Substitutions in a minibinder against an ArsR family regulator

The target was a DNA-binding transcriptional regulator of the ArsR family from Actinomycetes.

Target sequence: MSGRGMTVATGELGDPPADVLAEAAAAFGLLSSPPRLHIVWALAQGECDVTGLAERVGGALPAVSQHLAKLKLAGLVRSRREGRRVVYLIDDQDIVATVQVLVGRLAERAGRPGGHAHGLGA

Starting binder sequence: DEEIEEFMEEEAEAFVDLVEELGVSEEKALEALKDTFFDVFGQEPDEEHWEEARRKIRRKLRERRQ

All structures and binding outcomes were predicted by computation, and none was measured.

The first variant combined binder substitutions L22P, V24I and F38D, and its predicted affinity was lower than that of the starting design, which remained the reference. L22 in helix 1 had rested on target A74, loop residue V24 on target L73, and F38 in helix 2 on target R81, R84, R85 and V86. The variant could not be placed reliably on the target. Proline may have distorted helix 1, but its effect was not isolated.

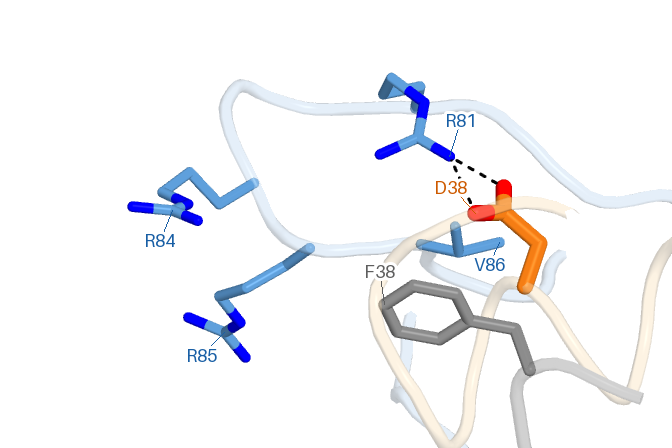
Binder F38D beside target R81, R84, R85 and V86, with the old side chain gray, the new one orange and target residues blue. Throughout, dashed lines are the polar contacts of just the one model drawn; the text goes by what most predictions agree on, which may be fewer bonds.

E31W in helix 2 left predicted affinity about the same. The glutamate had only grazed target K72 and S79, and tryptophan found no lasting contact despite its size. It was not kept.

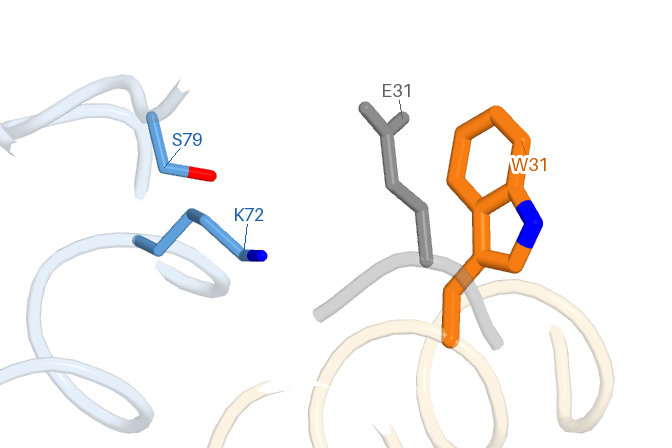
Binder E31W with target K72 and S79.

Together, D39W and V40W in helix 2 were predicted to destabilize the complex and were dropped. D39 had lain against target V50 and hydrogen-bonded to target S65 and Y88, while V40 touched target P62. No dependable binding geometry emerged, perhaps because adjacent indole rings crowded a site suited to short side chains.

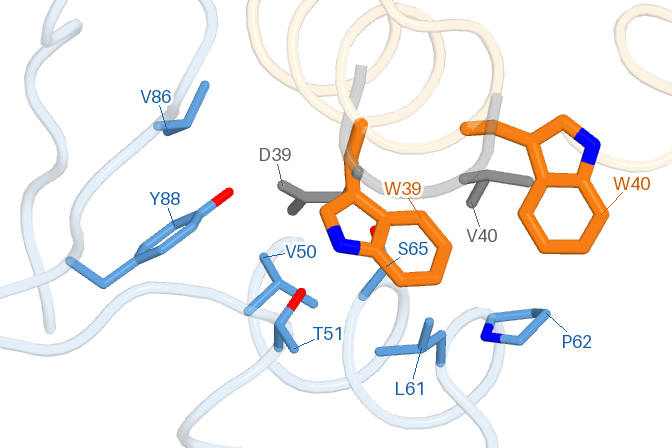
Binder D39W and V40W near target V50, P62, S65 and Y88.

With D39F and the loop substitution E44Q, predicted affinity decreased, so the reference stood. Phenylalanine could not supply the hydrogen bonds to target S65 and Y88, nor neutral glutamine the salt bridge to target R81. Either loss could have mattered, though the new arrangement was uncertain.

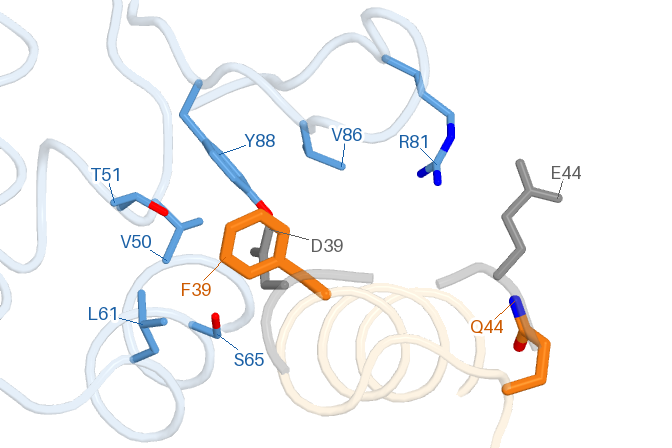
Binder D39F and E44Q near target V50, S65, R81 and Y88.

V19M in helix 1, with A32W and D35F in helix 2, was expected to reduce affinity and was discarded. V19 had brushed target L73, and A32 had sat against target K72. D35 had formed salt bridges with target K72 and R81, hydrogen-bonded to S79 and touched V86. Adding bulk while removing charge plausibly disrupted this basic patch, but no reliable model showed how.

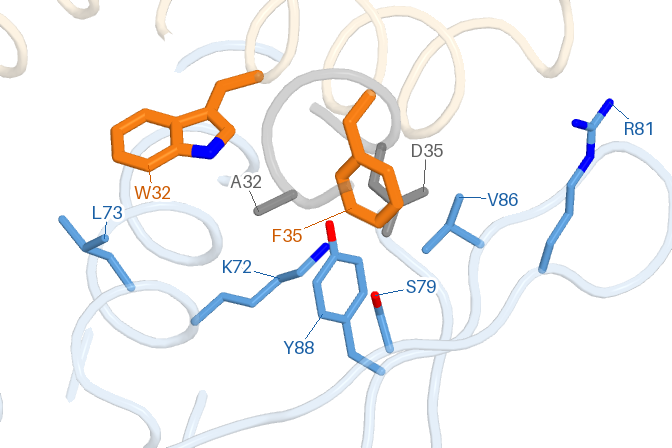
Binder D35F and A32W near target K72, L73, S79 and R81.

D39R alone lowered predicted affinity and was not retained. Its contacts could not be assigned with confidence. Long, positively charged arginine probably fitted poorly where aspartate had met the hydroxyls of target S65 and Y88, consistent with the earlier bulky replacements.

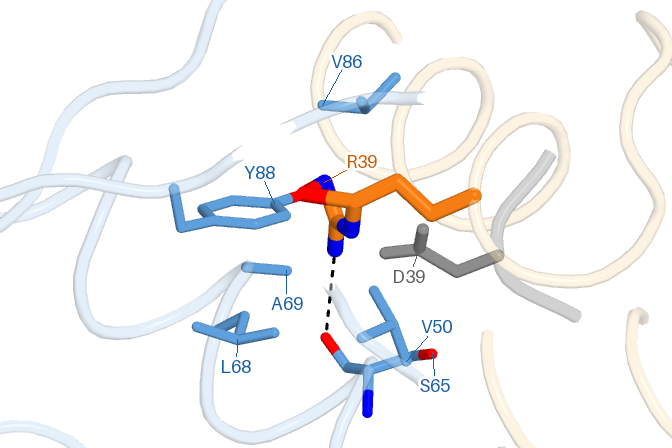
Binder D39R near target V50, S65 and Y88.

For F38W, predicted affinity was essentially unchanged, and the reference stayed. Tryptophan still leaned on target R81 but gave up R84, R85 and V86, suggesting that the broader packing of phenylalanine was dispensable.

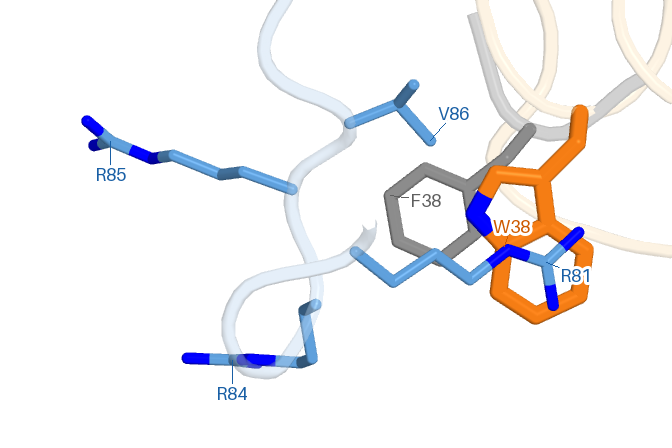
Binder F38W with target R81, R84, R85 and V86.

The variant carrying L18E, E31P and F38V also had about the same predicted affinity and was set aside. In helix 1, L18 had contacted target K70 and L73, whereas E18 left L73 and formed a salt bridge with K70. Binder P31 made no persistent contact, and V38 retained target R81 and V86. Binder E11 lost its hydrogen bond to target Q66, so gains and losses may have cancelled.

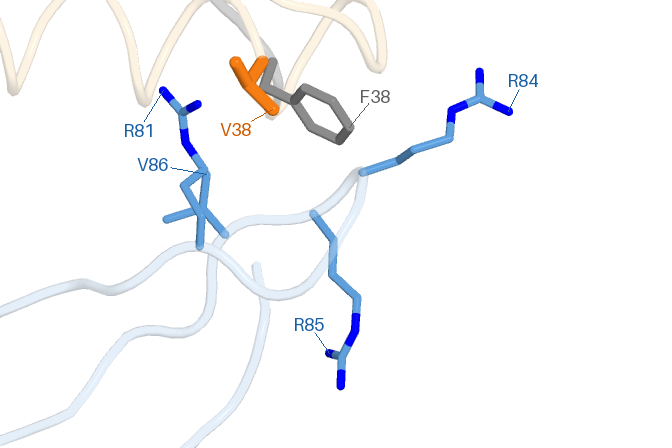
Binder F38V with target R81, R84, R85 and V86.

Combining F15L, L18R and D35Y was predicted to destabilize the complex, and none was adopted. F15 in helix 1 had covered target A69 and L73. Reduced packing there, repulsion between binder R18 and target K70, and loss of the D35 salt bridges were all possible causes, but the model was too uncertain to distinguish them.

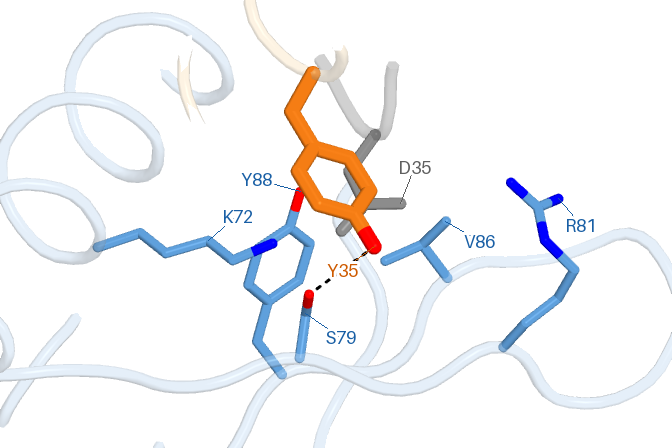
Binder D35Y near target K72, S79, R81 and V86.

When D35Y came with T36Q and F38Y, predicted affinity held roughly level, leaving the reference in place. Binder Y35 lay against target K72, S79 and V86 without salt bridges, and Y38 kept target R81, R84 and V86. Binder Q36 settled onto target S65 and A69, which threonine had scarcely reached. That closer fit may have offset the lost charge.

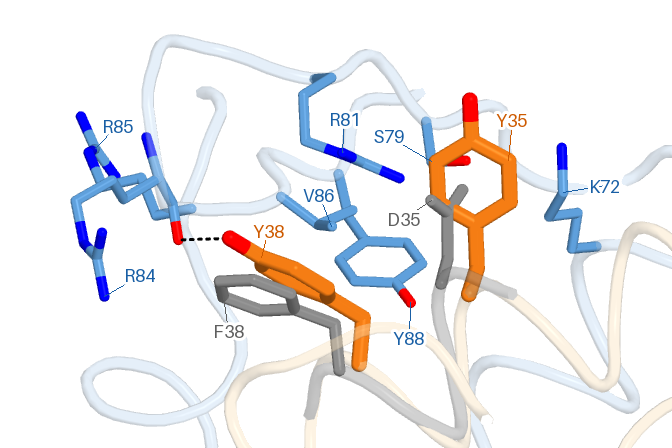
Binder D35Y and F38Y near target K72, S79, R81, R84 and V86.

With T36H alone in helix 2, predicted affinity increased greatly. Where threonine had only skimmed the surface, histidine packed against target S65, Q66 and A69 and hydrogen-bonded to S65, including through the backbone. Its polar ring appeared to fill underused space while satisfying a nearby partner. This variant became the reference.

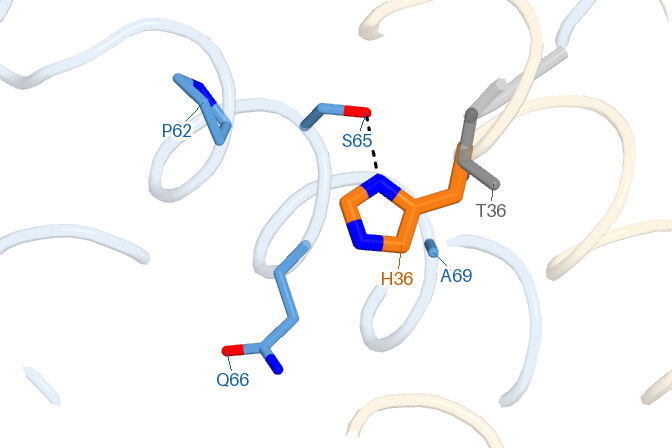
Binder T36H with target P62, S65, Q66 and A69.

S25T and D39N were together expected to enhance affinity, and both were carried forward. Loop position 25 had no steady contact before or after. Binder N39 preserved the hydrogen bonds to target S65 and Y88 and the packing against V50 and S65, though not against Y88. Binder H36 lost its backbone hydrogen bond, and F38 lost target R85. The contacts did not explain the gain, although a neutral amide may be easier to bury than a carboxylate.

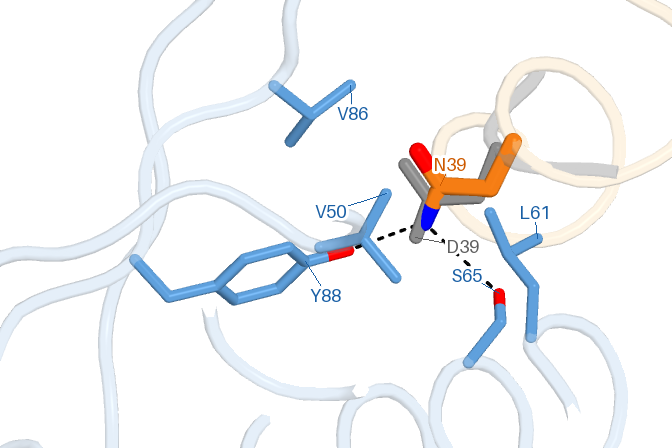
Binder D39N near target V50, S65 and Y88.

The combination of V16A, E31D and F38I was predicted to stabilize the complex and became the reference. E31 had hardly touched target K72, but D31 formed salt bridges with target K72 and R81 and a backbone hydrogen bond to R81. Binder I38 contacted target R81, R85 and V86, leaving R84, while position 16 stayed out of contact. Binder A32 shifted from target A69 to L73, and binder K34 approached the like-charged target R81. Binder H36 lost target A69, and binder E21 lost target A26. The new salt bridges were a plausible source of the gain, though no substitution was tested separately.

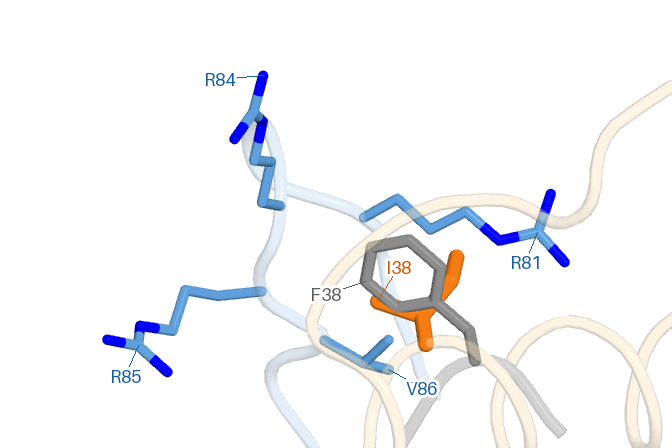
Binder F38I with target R81, R84, R85 and V86.

For E11H with L22F, both in helix 1, predicted affinity was far lower, and the pair was rejected. Position 11 traded a marginal contact with target Q66 for packing on P62, and position 22 moved from target L73 to L30. These changes suggested a displaced helix, without showing which substitution was responsible.

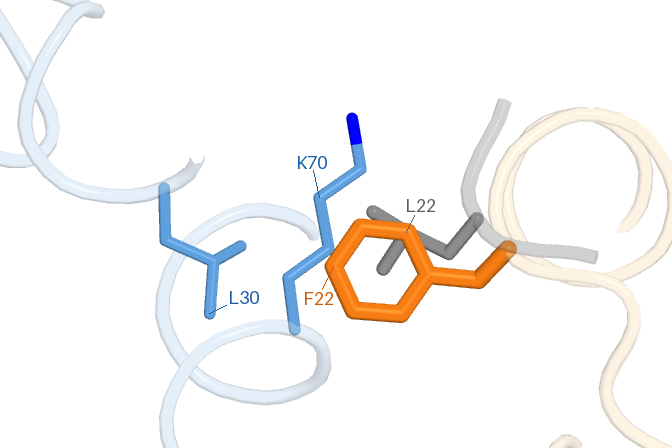
Binder L22F near target L30 and K70, with the old binder laid onto the new pose.

D1S at the amino terminus, I4V in helix 1 and K60A in helix 3 made no appreciable difference to predicted affinity and were not kept. None of these positions engaged the target before or after, although binder F15 lost contact with target L73.

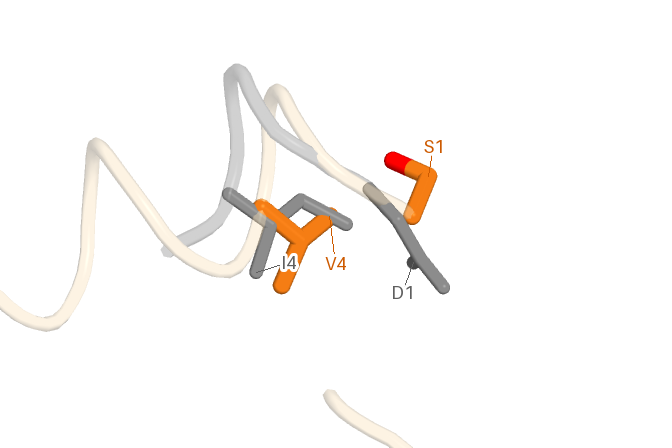
Binder D1S and I4V, with no target residue close enough to be drawn.

A14V, E20I and K34E likewise left predicted affinity near that of the reference and were not adopted. In helix 1, V14 just reached target Q66, and position 20 remained out of contact. In helix 2, E34 replaced a like-charge pairing with a salt bridge to target R81. The contacts did not explain why this brought no net benefit, though binder D31 and D35 may already have satisfied that arginine.

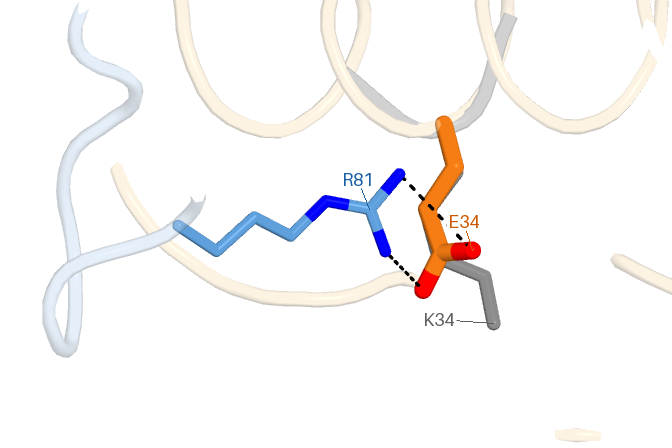
Binder K34E with target R81.

Predicted affinity with A14V, L18F and A53L was higher, and this variant became the reference. Binder F18 covered target K70 and L73, as leucine had, while V14 grazed target Q66 and L53 in helix 3 made no steady contact. Binder E21 gained a salt bridge to target K70, and binder F15 lost target L73. The broad ring may have suited the nonpolar parts of lysine and leucine, but its contribution was not isolated.

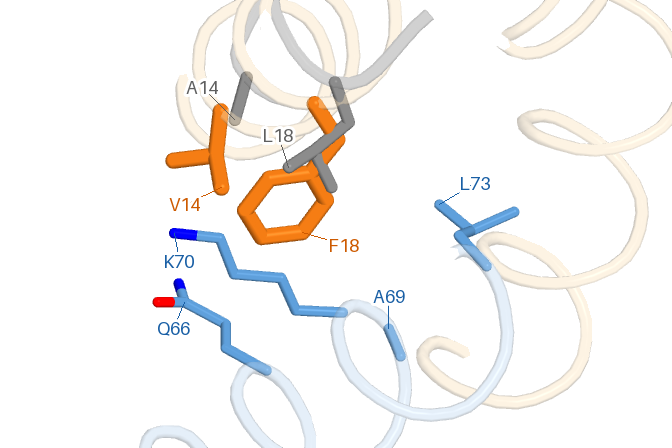
Binder L18F and A14V with target Q66, A69, K70 and L73.

V14Y with H36N was expected to reduce affinity sharply and was discarded. Binder Y14 packed against target Q66, and F15 regained target L73. Binder N36 still touched target S65 and hydrogen-bonded to its backbone, but no longer reached Q66. Loss of the histidine ring was a likely cause, although tyrosine could have contributed.

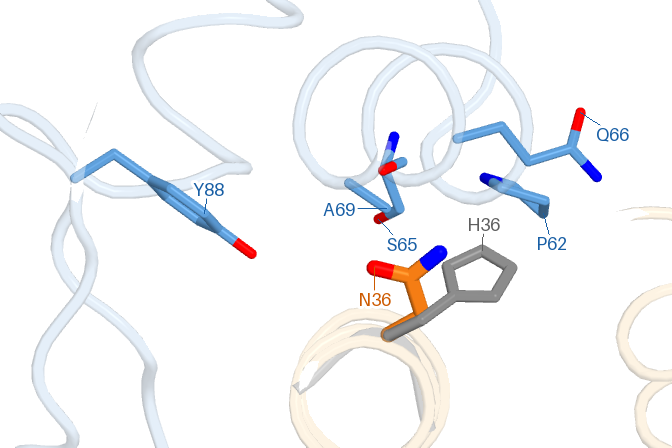
Binder H36N near target S65, Q66 and A69.

H36M alone was predicted to destabilize the complex strongly, so histidine stayed. Methionine lay against target Q66 and A69 without hydrogen-bonding to S65. The salt bridge from binder E21 to target K70 also disappeared, while binder F15 and F18 gained target L73 and L30, respectively. Nonpolar packing apparently could not replace the shape and polarity of histidine.

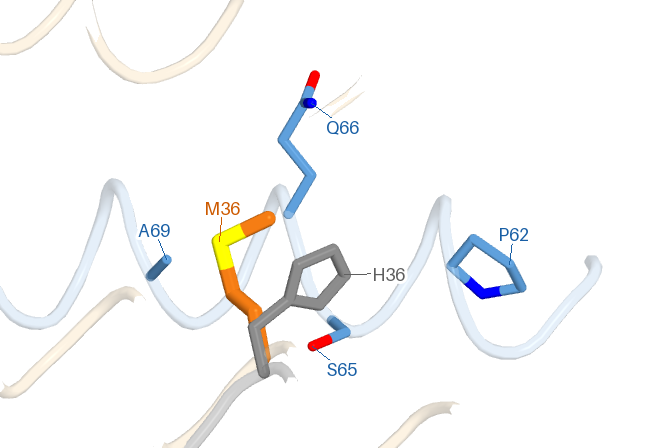
Binder H36M with target P62, S65, Q66 and A69.

The best design carried A14V, V16A, L18F, S25T, E31D, T36H, F38I, D39N and A53L. Its predicted affinity was far higher than that of the starting binder, and its interface was modelled with confidence.

Final binder sequence: DEEIEEFMEEEAEVFADFVEELGVTEEKALDALKDHFINVFGQEPDEEHWEELRRKIRRKLRERRQ

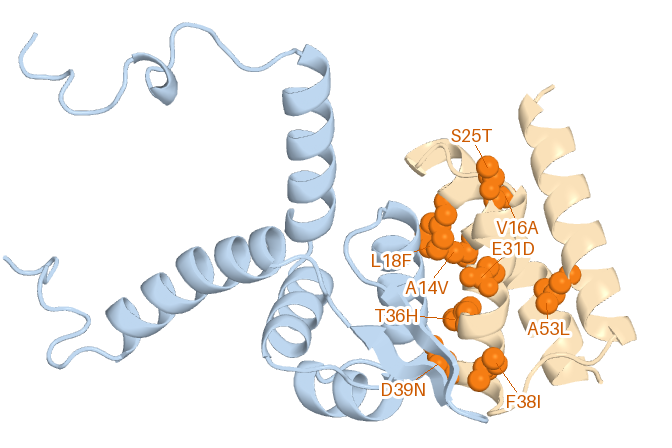
The final complex, with the target pale blue, the binder pale orange and side chains that differ from the start as orange spheres.

Against this target, the predictions most clearly favored histidine at binder position 36, hydrogen-bonding to target S65 while packing against Q66. At position 39 they favored a short polar side chain facing target S65 and Y88, with asparagine in the best design. That design also met target K72 and R81 with aspartates at 31 and 35, and target K70 with glutamate at 21. Nonpolar binder residues F15, F18, L22, V24 and A32 covered the surface around target A69 and L73. At the edges, binder E11 hydrogen-bonded to target Q66, and binder G42 and Q43 to target R84. Position 38 tolerated several aromatic or branched side chains.

The predictions disfavored replacing H36 with methionine or placing a large side chain at 39. On the weaker evidence of combined substitutions, they also argued against asparagine at 36, proline or phenylalanine at 22, and paired aromatic residues at 32 and 35.